# Mutating a minibinder against limonene-1,2-epoxide hydrolase

The target was limonene-1,2-epoxide hydrolase from Methylocystis bryophila. Its binding site drew on helices, strands and loops, and mixed aromatic and aliphatic side chains with some polar ones.

Target sequence: MLDKYSAYVGAEPYFTLVRQALGELVDGEHFFDVVAGDISYEVRYDLGWPLVVRGRAELMNQFQGYVGSIRLRSADGLIVNKADNGRVVVIEYDVHGTILATGASYENRFCSIIELENRKIARWRDYMDSHAAWTALTAKKN

Starting minibinder, 75 residues: PFFPSGVLALLSDDPIVETGDPEKDMLRRAVREAKDVTEAKAAASGDDSEAARLENFLLALRIIREKQRAYREAQ

Backbone model:
Amino acid sequence: MLDKYSAYVGAEPYFTLVRQALGELVDGEHFFDVVAGDISYEVRYDLGWPLVVRGRAELMNQFQGYVGSIRLRSADGLIVNKADNGRVVVIEYDVHGTILATGASYENRFCSIIELENRKIARWRDYMDSHAAWTALTAKKN
Amino acid sequence: PFFPSGVLALLSDDPIVETGDPEKDMLRRAVREAKDVTEAKAAASGDDSEAARLENFLLALRIIREKQRAYREAQ
């Protein structure tokens, strides 16, 4: 059972950071265990990517593509703000990773708005530094 | 920490492999076009300053968003 998410280890620092941020507000040990089956996961800044990922299964599929391209070395800088009696959680955090195809550094910062229902993540809205993403993804091979 | 499939096209100079999803395939082509256009502009100008890189990033965004808008309007 602990190995069912081993394919996603390249994003483990992020999963651990989110699990830390949500603490006792959710039920489940791993990020994918605390995501609702019918989650709406929205990327609010668009560089040609989907605006909304619908469902845990599709979110896991998108993360499979992610870890095939990038390995996170760490995630840090966590700031947590809770609203509406813990129904809404806003987190800020940084990620530090490596683009696998080129070896280039990926450094980014996020603000995420998380809505909880039934002790699971029901809605996630993500904002990031798209210039940082473009910079990392367009860097030349080493 | 998320990179949607359309952005992943920037990691390869190989021909874009179509997924069969028309909208995803349009986005992948739009990102590659934005990459190609901005790289050609940078090469022509010879300007590698941070300001020039930011201007090229804004151009890339305009290209991608215009392609998305055109696609949605054609639906």

All structures and outcomes here were computed, and none was confirmed by experiment.

In the starting model, the binder's N-terminal loop (P1, F2 and F3) lay against target residues including Y14, Q62, F63 and Y66. Binder helix 1 met target W134 and L137, while helix 3 reached target L47, S130, H131 and W134. Each trial mutated the working design, meaning the best design up to that point, and was compared with it.

## Trial 1: P4N and E39R

After P4N and E39R, the binder showed about the same predicted affinity as the working design. In the N-terminal loop, N4 touched target L51, whereas proline had lacked a consistent partner. Position 39 in helix 2 had no lasting contact with either charge, so its reversal probably mattered little.

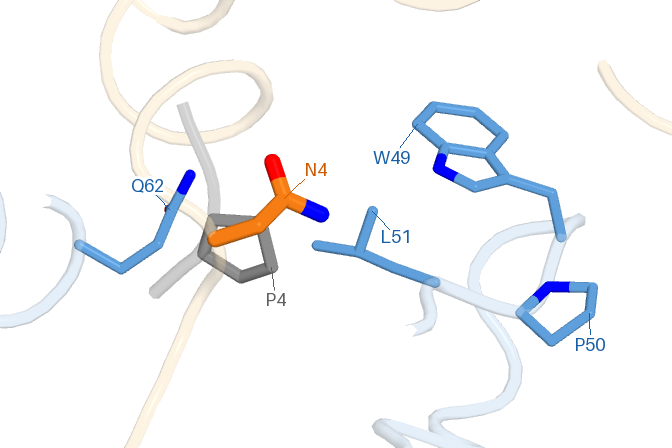
P4N near target W49, P50, L51 and Q62, with the old side chain gray, the new one orange and target residues blue. In every panel, a dashed line is a polar contact in that particular model; the text follows the consensus of the predictions, so the two can differ.

## Trial 2: L8I and L10V

Incorporating L8I and L10V, both in helix 1, did not appreciably alter predicted affinity. L8 had only grazed target G65 and S69, while I8 rested against S69 and L137. The shorter V10 gave up leucine's contacts with target W134 and L137. These changes may have cancelled, or each may have been minor.

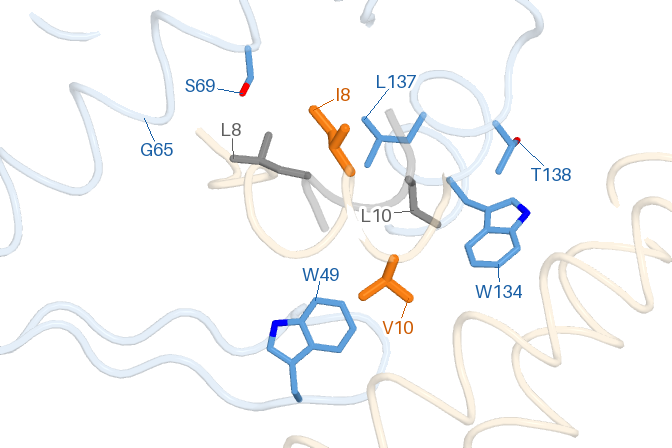
L8I and L10V beside target W49, G65, S69, W134, L137 and T138.

## Trial 3: L8Q and D14A

Where L8Q and D14A were made, the binder's modelled affinity was preserved. Q8 hydrogen-bonded to target S69 and lay against L137, suggesting that this partly polar spot accepted an amide as readily as a hydrocarbon. Loop position 14 had no regular target partner before or after.

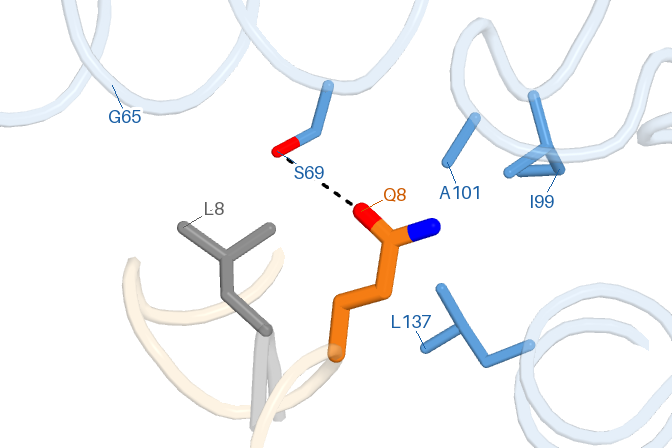
L8Q with target G65, S69, I99, A101 and L137.

## Trial 4: L10E and I64T

Should the binder carry L10E and I64T, its affinity was predicted to hold steady. E10 lost leucine's contacts with target W134 and L137, while T64 in helix 3 kept the contact with target L47, and the binder shifted its pose. As with valine earlier, the leucine at position 10 appeared dispensable.

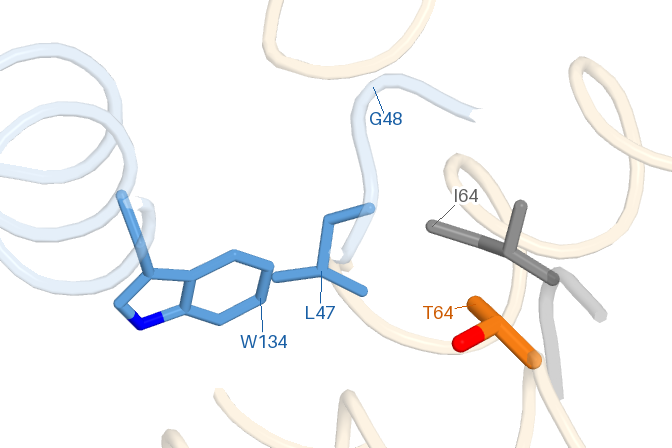
I64T near target L47, G48 and W134.

## Trial 5: K35E and Q68Y

With K35E and Q68Y, the binder was expected to bind less tightly. K35 in helix 2 had only brushed target W134, and Q68 in helix 3 had skimmed target D46, G48 and W49. The variant could not be placed reliably, and such faint earlier contacts did not explain the loss.

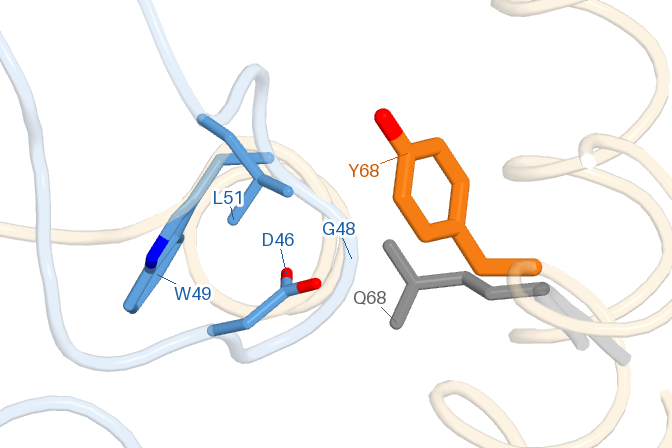
Q68Y, laid onto the earlier design's pose, beside target D46, G48, W49 and L51.

## Trial 6: L8I and F57W

After L8I and F57W, computed affinity was on a par with the working design. I8 again met target S69 and L137. In helix 3, W57 kept phenylalanine's contacts with target S130, H131 and W134 and added L47, which binder L61 no longer reached. The larger ring may simply have traded one contact for another.

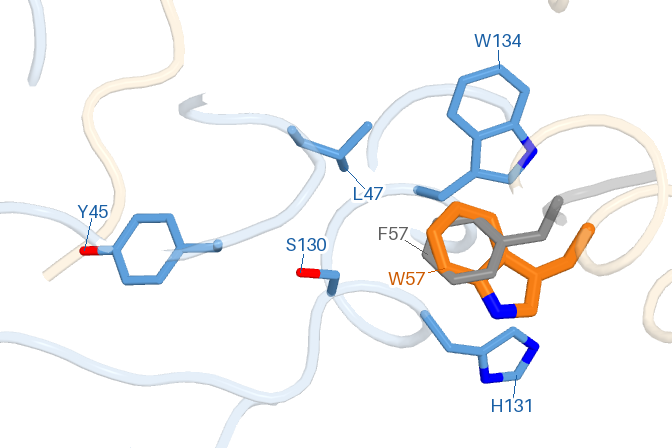
F57W among target Y45, L47, S130, H131 and W134.

## Trial 7: S5A and L61I

Incorporating S5A and L61I left predicted affinity essentially unaltered. In helix 1, serine's slight touch on target Q62 became a hydrogen bond from the A5 backbone. In helix 3, I61 met target L47 as leucine had. A salt bridge also appeared between binder R65 and target D46, without evident benefit.

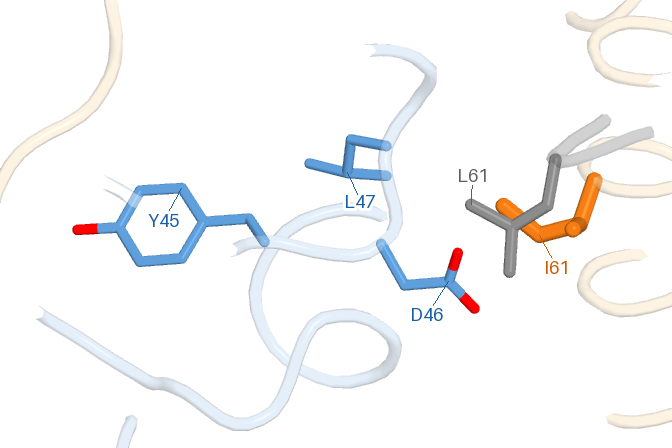
L61I next to target Y45, D46 and L47.

## Trial 8: L11Q and F57L

Where L11Q and F57L were made, predicted affinity slipped. L11 in helix 1 had leaned on target L137, and F57 on target S130, H131 and W134. No dependable binding geometry emerged for the variant. A polar residue and a smaller one may have covered this target helix less well, but their effects were not separated.

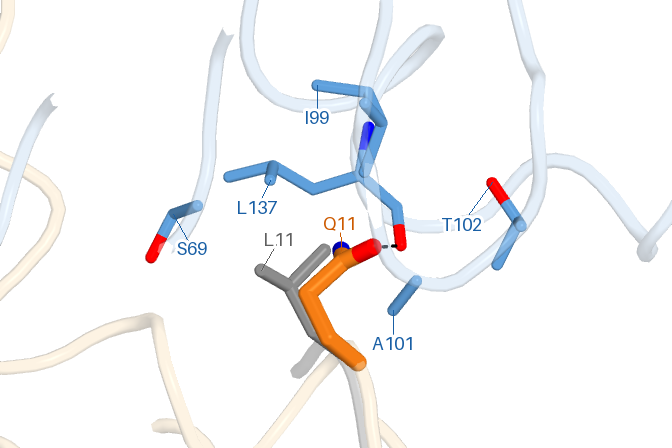
L11Q with target S69, I99, A101, T102 and L137.

## Trial 9: F3K and G6L

Should the binder carry F3K and G6L, its affinity was predicted to fall. F3 had nestled among target Y66, I70, Y106, A133 and L137, while G6 in helix 1 had no stable partner. The variant's placement was uncertain. A charge in that largely hydrophobic patch was a plausible cause, though added bulk at position 6 could have contributed.

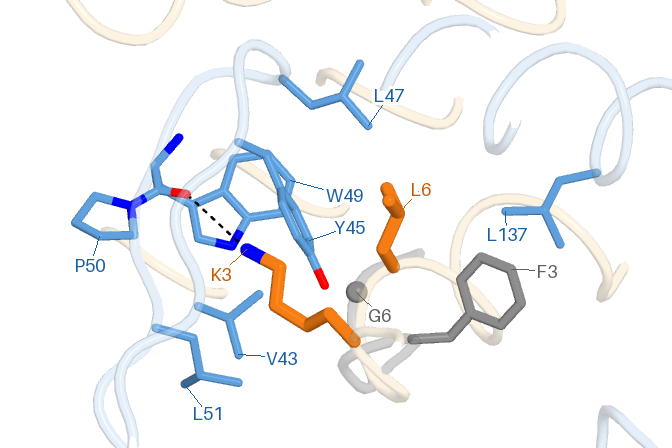
F3K and G6L near target V43, Y45, L47, W49, P50, L51 and L137.

## Trial 10: L10Y and L61I

With L10Y and L61I, the binder was expected to bind about as tightly. Y10 dropped leucine's contacts with target W134 and L137, again suggesting a tolerant position, and I61 touched target D46 as well as L47. The starting sequence remained the working design.

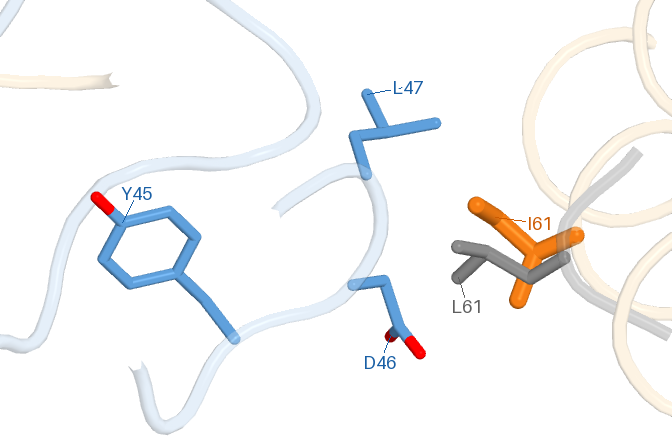
L61I alongside target Y45, D46 and L47.

## Trial 11: F2I and G6V

After F2I and G6V, the binder showed a predicted gain in affinity, and both mutations were carried forward. F2 had contacted target V43, V53 and Q62; I2 kept V43 and Q62 and reached Y41 and F63. V6 supplied a side chain against target W49, where glycine had offered none. Better hydrophobic fit at either position may have outweighed the loss of binder P1's contact and hydrogen bond with target Y66.

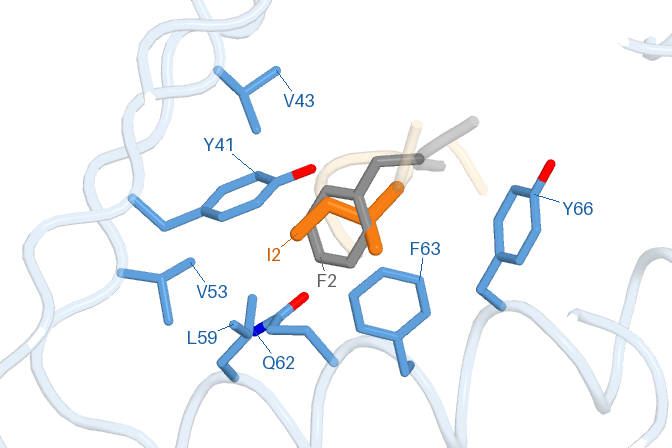
F2I among target Y41, V43, V53, L59, Q62, F63 and Y66.

## Trial 12: F3I and S5E

Incorporating F3I and S5E boosted predicted affinity, and both joined the working design. F3 had spanned target Y66, I70, Y106, M128, A133 and L137, whereas I3 met only L47 and Y66. E5, like serine, stayed at the fringe near target Q62. The pose moved, bringing binder I2 against target L51, binder L8 against target S69 and binder D48 against target K140. The mutated residues' own contacts did not explain the gain, which may have come from this reseating.

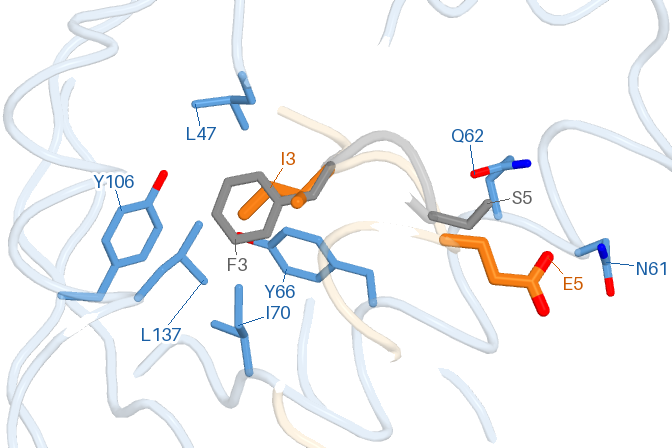
F3I and S5E with target L47, N61, Q62, Y66, I70, Y106 and L137.

## Trial 13: P1V and L58G

Where P1V and L58G were made, modelled affinity slipped. V1 retained proline's contacts with target Y14, F63 and F110 and added backbone hydrogen bonds to Y41 and D126. In helix 3, G58 lost leucine's contact with target W134. Since glycine also tends to destabilize helices, L58G was the likelier cause, though it was not tested alone.

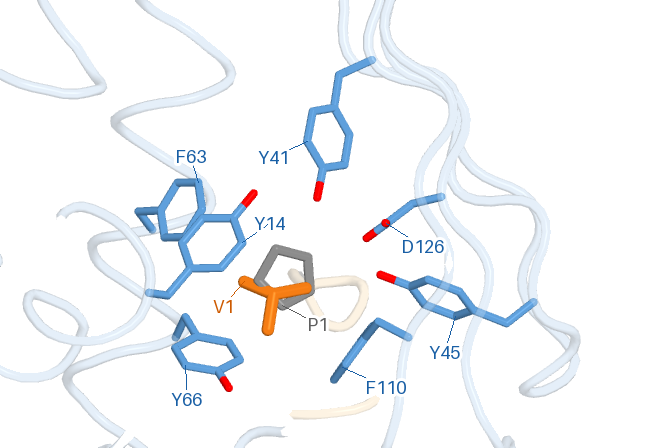
P1V surrounded by target Y14, Y41, Y45, F63, Y66, F110 and D126.

## Trial 14: P1F and I2L

Should the binder carry P1F and I2L, its affinity was predicted to rise, and both mutations were kept. F1 held proline's contacts with target Y14, F63 and F110 and extended to Y66, L72 and V95, while its backbone hydrogen-bonded to Y41, Y45 and D126. L2 gave up target V43 and L51, stayed against Y41, Q62 and F63, and added a backbone hydrogen bond to Y41 alongside that to Y45. The phenyl ring probably filled the aromatic pocket more completely, although leucine may have shared the credit.

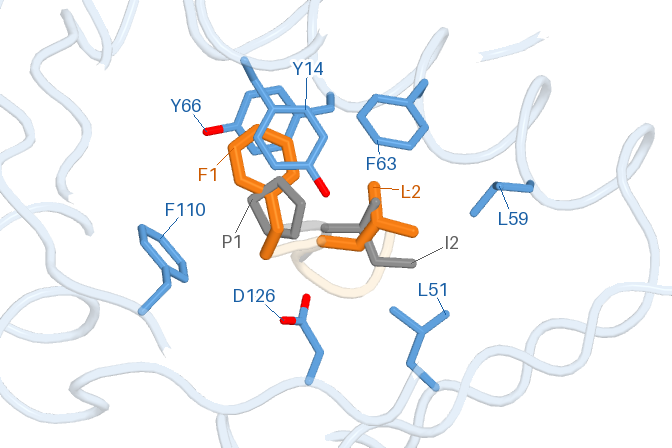
P1F and I2L with target Y14, L51, L59, F63, Y66, F110 and D126.

## Trial 15: L2N and E50D

With L2N and E50D, the binder was expected to bind far less tightly, and it could not be positioned with confidence. L2 had sat against target Y41, Q62 and F63, while E50 in helix 3 had scarcely reached target T135. That contrast pointed toward L2N, since asparagine resembles leucine in shape but is costly to bury beside aromatic rings.

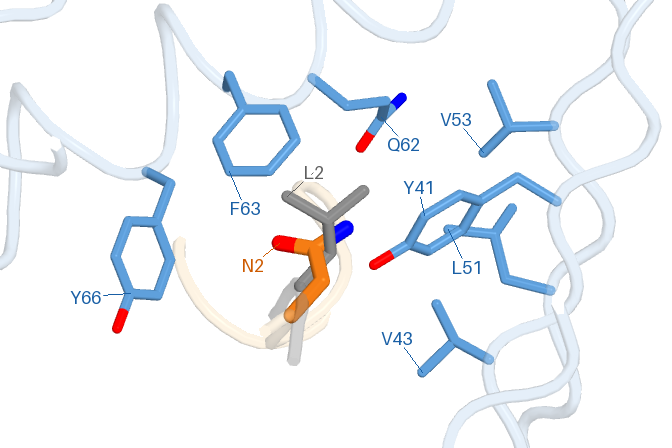
L2N near target Y41, V43, L51, V53, Q62, F63 and Y66.

## Trial 16: F1K and F57W

After F1K and F57W, the binder showed a large loss in predicted affinity. K1 still lay against target Y14, F63, Y66 and F110, but lost L72, V95 and the backbone hydrogen bond to Y41. W57 kept target W134 and T138 but lost L137. F57W had been tolerated in an earlier pose, so suspicion fell mainly on lysine's charge in a mostly hydrophobic pocket, even with target D126 nearby.

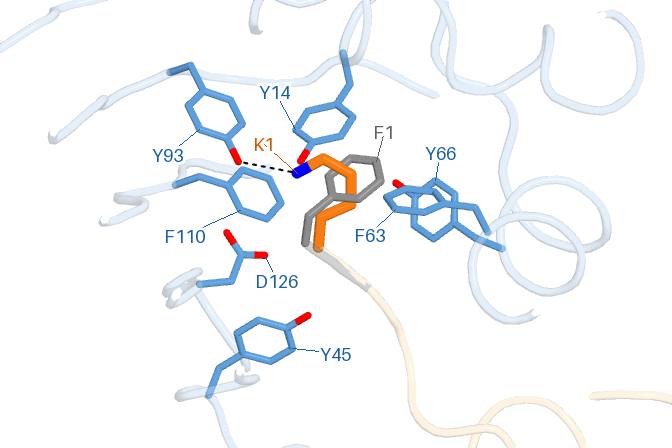
F1K among target Y14, Y45, F63, Y66, Y93, F110 and D126.

## Trial 17: L2A and D48G

Incorporating L2A and D48G sharply reduced predicted affinity. A2 made only glancing contact with target Y45 and M128, losing leucine's packing and backbone hydrogen bonds, and binder F1 no longer reached target V95. In a binder loop, G48 lost aspartate's salt bridge to target K140. Either loss could have mattered, though the result fitted a need for hydrophobic bulk at position 2.

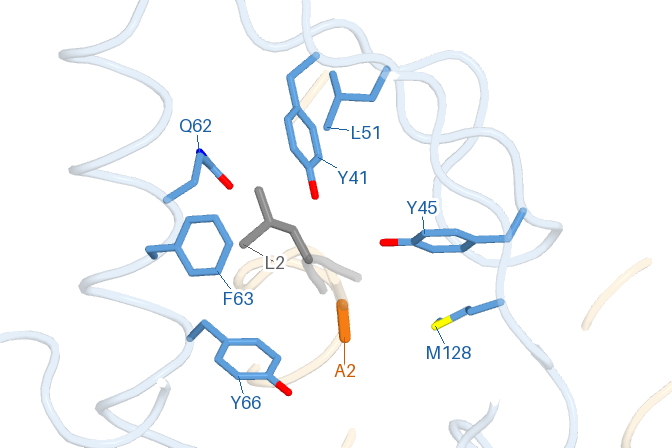
L2A beside target Y41, Y45, L51, Q62, F63, Y66 and M128.

## The final design: P1F, F2L, F3I, S5E and G6V

The best design overall came from trial 14 and built on trials 11 and 12. It was predicted to bind far more tightly than the start, with a confidently modelled interface.

Final sequence: FLIPEVVLALLSDDPIVETGDPEKDMLRRAVREAKDVTEAKAAASGDDSEAARLENFLLALRIIREKQRAYREAQ

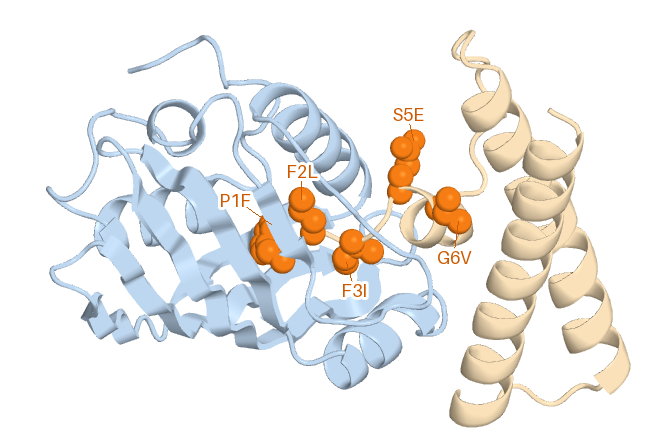
The whole final complex, with the target pale blue, the binder pale orange and side chains that differ from the start as orange spheres.

## What the predictions favored

The predictions favored a hydrophobic N-terminus fitted into the target's aromatic pocket, although paired mutations left individual contributions inferred. Binder position 1 did best with phenylalanine, reaching target L72 and V95. Position 2 favored leucine or isoleucine against target Y41 and F63, with the backbone of these opening residues hydrogen-bonding to target Y41, Y45 and D126. Isoleucine suited position 3, by target L47 and Y66, and valine suited position 6, on target W49. Bigger was not always better, since aliphatic residues replaced phenylalanine at positions 2 and 3.

Outside the pocket, the favored design kept hydrophobic binder L11, F57 and L58 over the target helix bearing W134 and L137, and acidic binder D48 beside target K140. Binder positions 8, 10 and 61 tolerated substitution in the starting design without predicted gain. The predictions argued against lysine at positions 1 or 3, a small or polar residue at position 2, thinning the hydrophobic cover of that target helix and, for unclear reasons, combining K35E with Q68Y.